# Editing a minibinder against single-stranded DNA-binding protein

The target is single-stranded DNA-binding protein: MKYPCLVPKRLCRTDISLVMEQEGRDKYGEPLPCFEYSGKCNYQDKAKTIFTADKKMVQITGSALFPGDICPELPVISGGTATIFGGKRKIQEARKARNPDGTVNYTEVLLI

The starting minibinder is: SPEETEELREYMRRKRRFVRRRVREYLRTGRDVGEPYGMSLATVLRVYALMADAFREYLAEQNG

Every structure and binding outcome described here comes from computational prediction, and none has been measured.

## Step 1: L50R

L50R appears to improve predicted binding to the target. In the binder's second helix, Leu50 simply rests against the target's Gln44. Arginine keeps that contact, reaches Leu65, and hydrogen bonds to both the side chains and the backbones of target Asn42 and Ser63.

A long side chain tipped with hydrogen bond donors seems to suit this polar patch, enough to outweigh the like charge of target Lys46 nearby. This variant becomes the parent, the best design so far and the base for further edits.

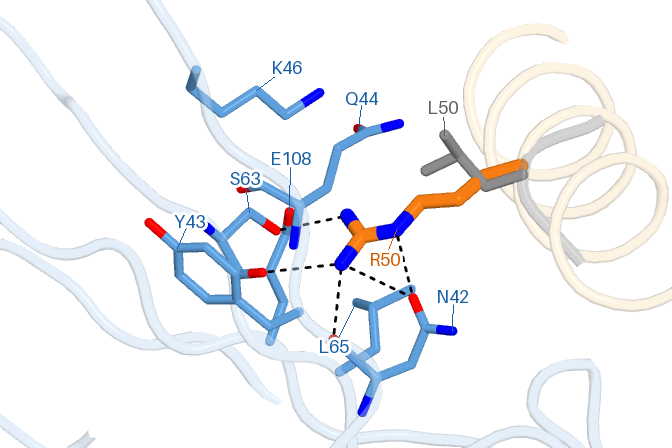
L50R, with the old side chain in gray, the new one in orange, and target residues including Asn42, Gln44 and Ser63 in blue. The close-ups each come from a single predicted structure, whose polar contacts are dashed; the text goes by what most predictions agree on, which may be fewer bonds.

## Step 2: Y11E

When Y11E is modeled, the complex is stabilized. Tyr11, in the binder's first helix, touches target Met1 and Pro8 and hydrogen bonds to the backbone of Cys5. Glutamate keeps only the Pro8 contact, while binder Lys15 moves its hydrogen bond from the backbone of target Leu6 to that of Cys5.

These contacts do not explain the gain, though a negative charge may be welcome near the target's Lys9 and Arg10. Y11E joins L50R in the parent.

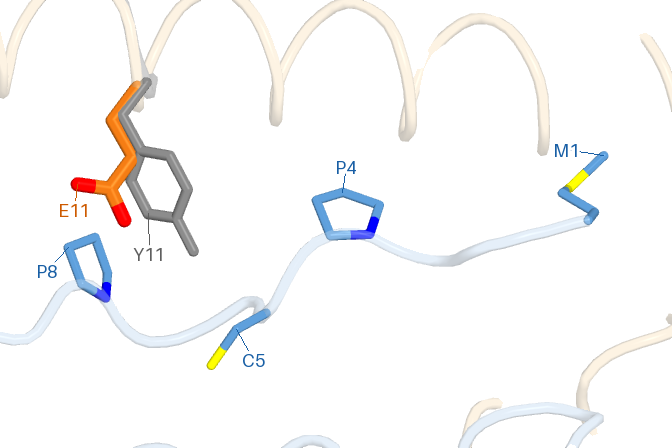
Y11E beside target Met1, Pro4, Cys5 and Pro8.

## Step 3: L8I

With L8I, the binder's predicted hold on the target loosens. Leu8, in the first helix, nestles against target Pro8, Arg10 and Leu11. Isoleucine loses Pro8. Elsewhere, binder Met51 loses contact with target Leu11, and binder Tyr37 stops leaning on target Arg98.

Isoleucine is the same size as leucine but branches closer to the backbone, so shape probably matters here. The parent keeps Leu8.

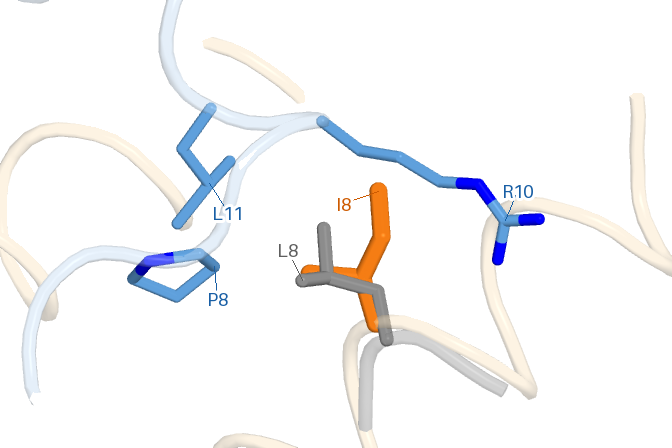
L8I with target Pro8, Arg10 and Leu11.

## Step 4: M51S

M51S is predicted to be a strongly affinity-reducing change. From the second helix, Met51 reaches target Val7, Pro8, Leu11 and Asn42, linking a hydrophobic stretch to the polar patch. The serine variant cannot be placed reliably on the target, so its contacts are unknown. A short, polar side chain would likely leave a gap where the flexible methionine fits. Met51 stays.

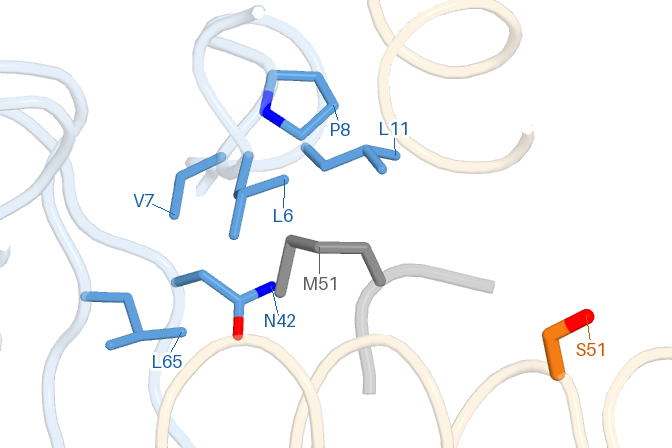
M51S laid onto the parent's pose, near target Val7, Pro8, Leu11 and Asn42.

## Step 5: L8W

Against the target, the L8W form performs far worse than the parent in the predictions. Where the binder's Leu8 fits among target Pro8, Arg10 and Leu11, tryptophan yields no trustworthy bound arrangement. Its large double ring is probably too bulky for a site that already distinguishes leucine from isoleucine. The edit is dropped.

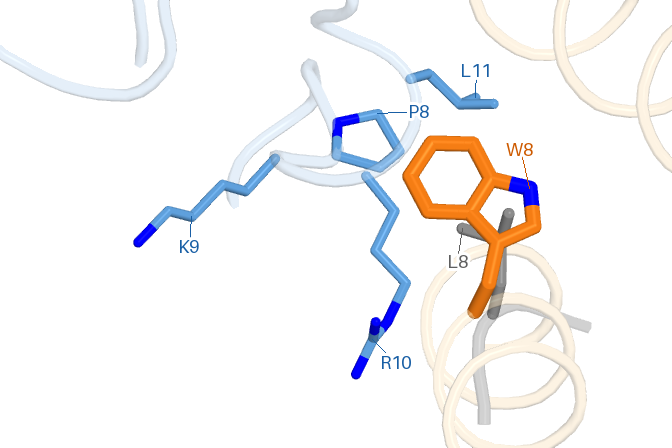
L8W superimposed on the parent's pose, with target Pro8, Lys9, Arg10 and Leu11.

## Step 6: G34V

G34V appears to have essentially no effect on predicted binding. Gly34, in the loop between the binder's helices, only grazes target Tyr3, and valine makes no lasting contact. Binder Arg22 gains a hydrogen bond to Tyr3, while binder Tyr37 loses its backbone hydrogen bond with target Arg98. These shifts may offset each other. The parent keeps glycine.

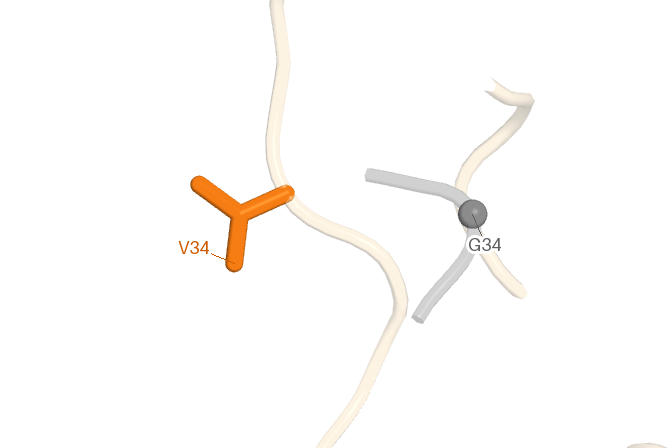
G34V with the old binder laid onto the new pose and no target residue close enough to draw.

## Step 7: L8E

When L8E is modeled, the complex is severely destabilized. No dependable placement emerges to compare with the packing of binder Leu8 against target Pro8, Arg10 and Leu11. Glutamate could in principle pair with Arg10, but it would also press a charge against nonpolar neighbors, which probably costs more than a salt bridge could repay. Leu8 remains.

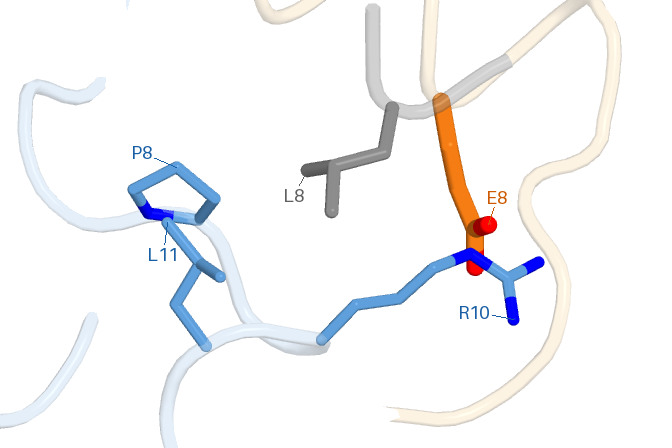
L8E laid onto the parent's pose, beside target Pro8, Arg10 and Leu11.

## Step 8: E11R

With E11R, the binder's computed hold on the target loosens sharply. The parent's Glu11 lies against target Pro8, whereas the arginine variant finds no convincing way to dock. Repulsion from target Lys9 and Arg10 is a plausible cause, and it fits the order at this position: negative glutamate first, neutral tyrosine next, positive arginine last. The parent keeps Glu11.

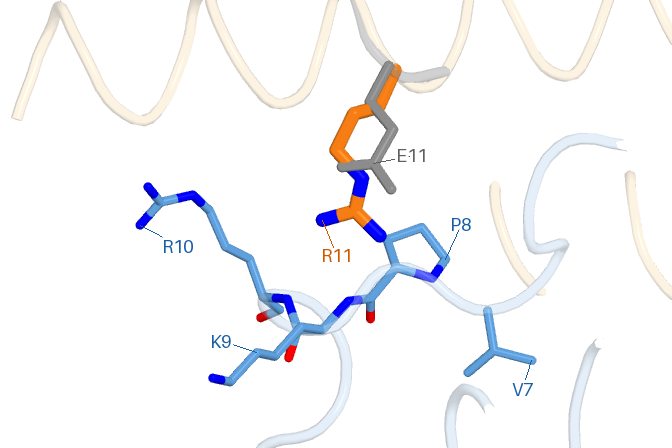
E11R overlaid on the parent's pose, with target Val7, Pro8, Lys9 and Arg10.

## Step 9: A52Q

A52Q is predicted to be an affinity-neutral change. Although position 52 directly follows Arg50 and Met51 in the binder's second helix, neither alanine nor glutamine makes sustained contact with the target. A helix turns about 100 degrees per residue, so neighbors in sequence can face quite different surroundings. The edit is not carried forward.

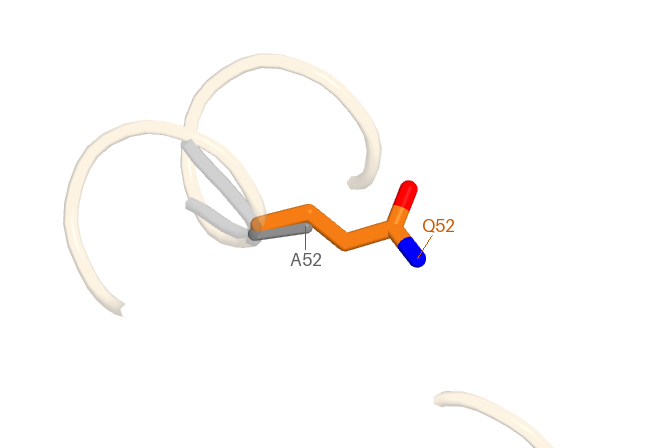
A52Q, with no target residue near enough to be shown.

## Step 10: R50Y

The R50Y form is predicted to perform worse than the parent. Tyrosine still lies against target Gln44, but it gives up arginine's hydrogen bonds to Asn42 and Ser63 and the contact with Leu65. Tyrosine can donate a hydrogen bond, yet its rigid ring apparently does not bring the hydroxyl to these partners. Arg50 stays in the binder.

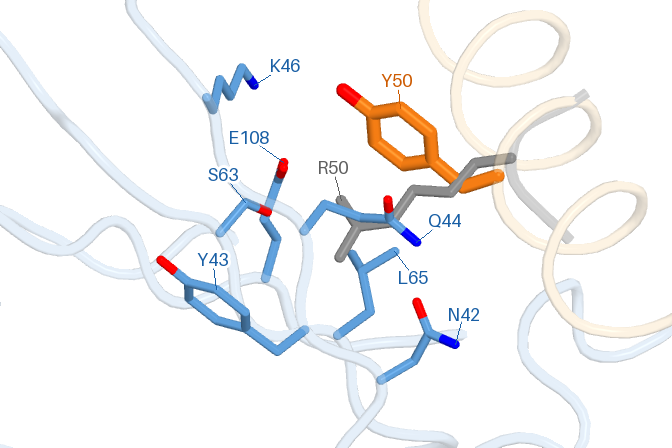
R50Y among target Asn42, Gln44, Ser63 and Leu65.

## Step 11: R50F

R50F appears to impair predicted binding severely. Like tyrosine, phenylalanine retains only the contact with target Gln44, and the bonds to Asn42 and Ser63 disappear. The contacts do not show why this loss is larger, though a ring with no polar group may be an even poorer cover for a polar surface. The parent is unchanged.

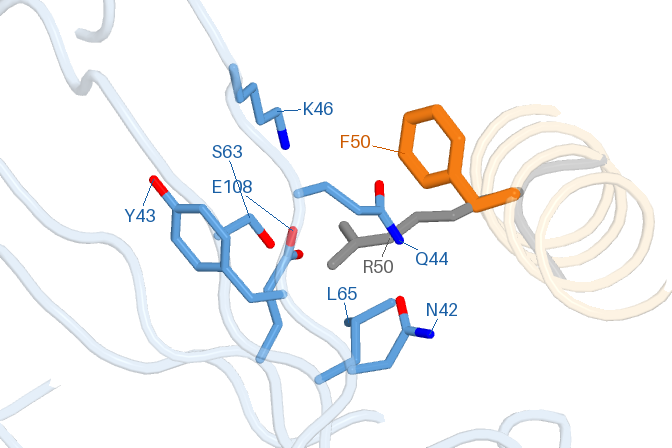
R50F with target residues including Asn42, Gln44 and Ser63.

## Step 12: K15I

When K15I is modeled, the complex is stabilized. Lys15, in the binder's first helix, hydrogen bonds to the backbone of target Cys5 and lies along Leu6 and Pro8. Isoleucine gives up the hydrogen bond, keeps the packing and adds Pro4. Binder Tyr58 also picks up a contact with target Arg10.

A surface of proline and leucine probably gains more from a hydrophobic partner than from a lysine's hydrogen bond. The parent now carries L50R+Y11E+K15I.

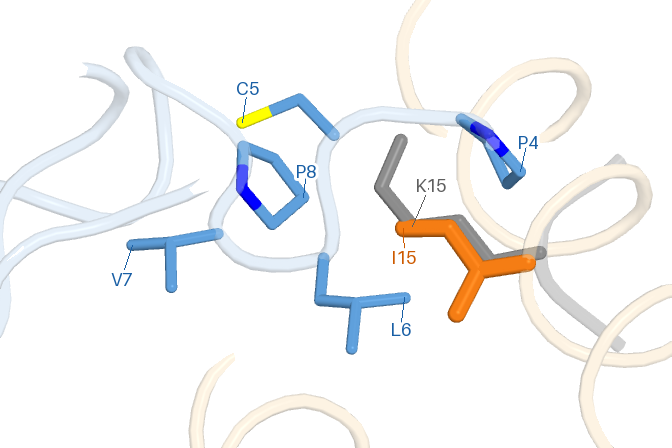
K15I against the target stretch from Pro4 to Pro8.

## Step 13: F55W

With F55W, the binder's predicted hold is about the same. Phe55, in the second helix, sits against target Leu11, while tryptophan only brushes it. The larger ring finds no new partner, and the lighter contact costs little, which suggests some tolerance at this position. The parent keeps Phe55.

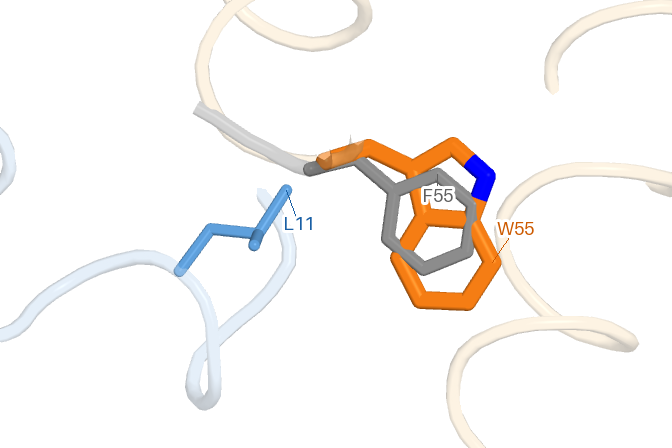
F55W next to target Leu11.

## Step 14: R50W

R50W is computed to be roughly neutral for affinity. Of arginine's hydrogen bonds to target Asn42 and Ser63, tryptophan keeps only the link to the Asn42 side chain. In exchange it spreads across Asn42, Tyr43, Gln44, Ser63 and Leu65, and it places no positive charge near Lys46.

Broad packing plus the ring's NH donor seems to make up for the lost bonds. Leucine, tyrosine and phenylalanine all stop at Gln44, so reaching further into the patch may be what counts. With no clear gain, Arg50 stays.

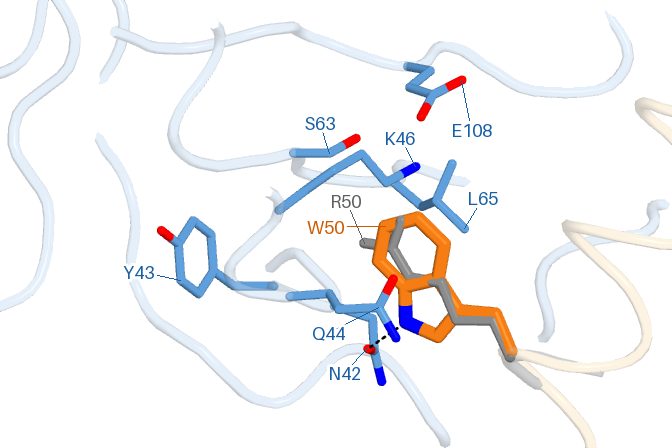
R50W with target Asn42, Tyr43, Gln44, Ser63 and Leu65.

## Step 15: Y58F

In the predictions, the Y58F form performs on a par with the parent. Near the end of the second helix, Tyr58 touches target Arg10 and Leu11. Phenylalanine keeps Leu11 and trades Arg10 for Arg13. The ring seems to do the useful work, with the hydroxyl adding little. The parent retains tyrosine.

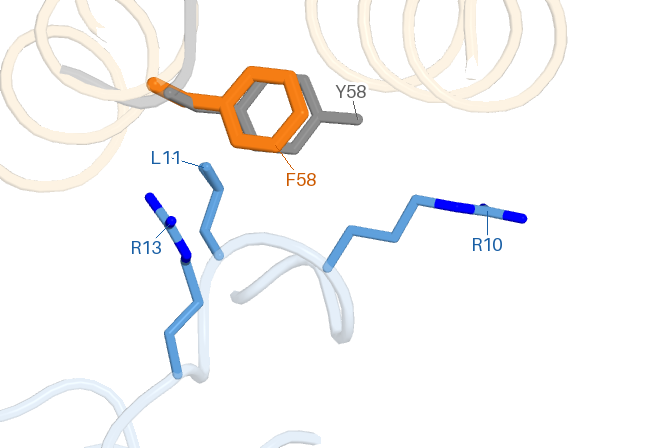
Y58F beside target Arg10, Leu11 and Arg13.

## Step 16: F18Y

F18Y appears to leave predicted binding much as it is. Phe18, in the first helix, covers target Tyr3, Pro4 and Leu6. Tyrosine keeps Pro4 and Leu6 but loses Tyr3, while binder Arg21 gains a hydrogen bond to the backbone of target Lys2. Either ring seems able to supply the main hydrophobic packing. Phe18 stays.

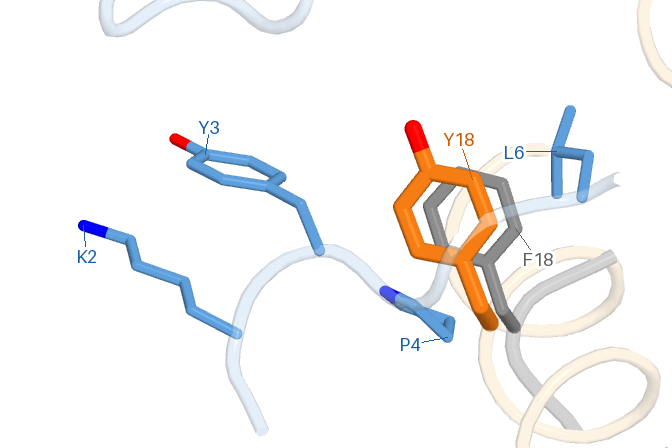
F18Y with target Lys2, Tyr3, Pro4 and Leu6.

## Step 17: R14E

When R14E is modeled, the stability of the complex hardly changes. Arg14, in the first helix, skims target Pro4, and glutamate settles more fully against it. Neither forms a salt bridge with the target. Reversing the charge matters much less here than at binder position 11, perhaps because this position lies at the rim of the interface. The edit is not kept.

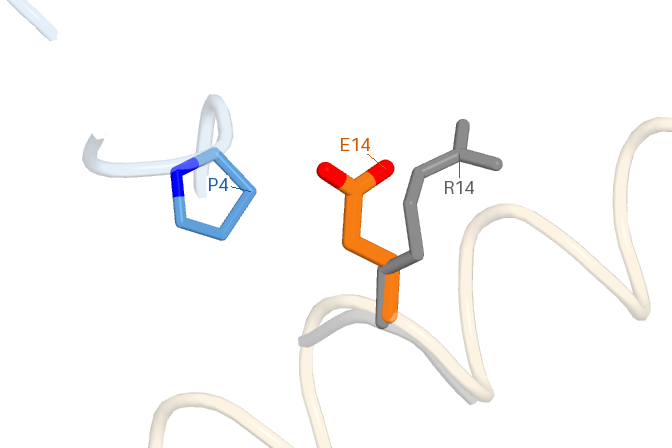
R14E near target Pro4.

## Step 18: Y37Q

With Y37Q, the binder's expected hold is essentially unchanged. Tyr37, in the binder's loop, shares a backbone hydrogen bond with target Arg98 and rests on Arg98 and Pro100. Glutamine loses these contacts and only just reaches Asn99, while binder Tyr58 gains a contact with target Arg13.

The lost contacts would suggest a penalty, so this part of the loop may contribute less than it seems to. The parent keeps Tyr37.

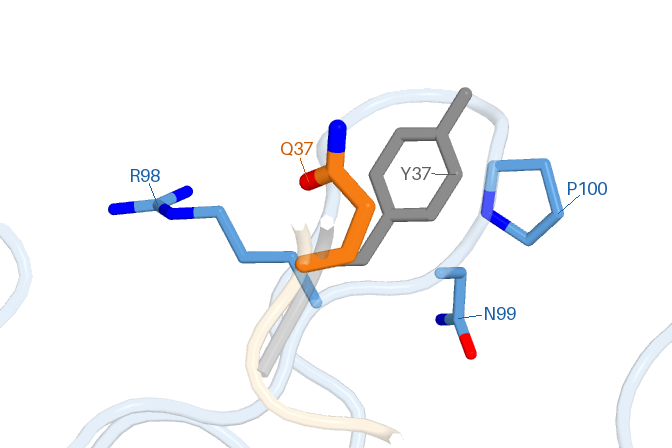
Y37Q alongside target Arg98, Asn99 and Pro100.

## The final design: L50R+Y11E+K15I

The best design overall carries L50R+Y11E+K15I. It is predicted to bind far better than the starting minibinder, and its interface is modeled with confidence.

Its sequence is: SPEETEELREEMRRIRRFVRRRVREYLRTGRDVGEPYGMSLATVLRVYARMADAFREYLAEQNG

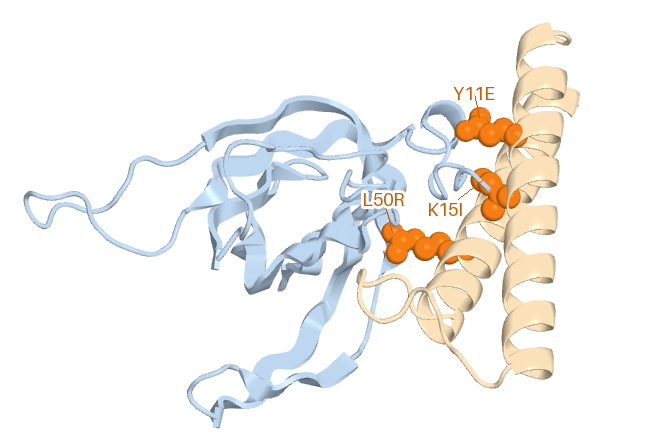
The whole final complex, with the target in pale blue, the binder in pale orange, and the side chains changed by L50R+Y11E+K15I as orange spheres.

## What this target wants from a binder

The predictions favor closely fitted hydrophobic side chains along the target's stretch from Pro4 to Leu11. On the binder, that means leucine at position 8, isoleucine over lysine at 15, and methionine at 51. They disfavor different branching, extra bulk or a negative charge at 8, and a small polar residue such as serine at 51.

At the target's polar patch, they favor a side chain at binder position 50 that hydrogen bonds to Asn42 and also reaches Ser63 and Leu65. Arginine and tryptophan both do this, while leucine, tyrosine and phenylalanine are best avoided. At binder position 11, near target Lys9 and Arg10, glutamate is preferred and arginine is strongly disfavored.

The predictions leave more freedom elsewhere. Binder positions 18, 55 and 58 each accept another aromatic ring, and the edits at 14, 34, 37 and 52 make little difference. Among the positions tested, predicted binding depends most on hydrophobic fit at 8, 15 and 51, charge at 11, and reach with hydrogen bonding at 50.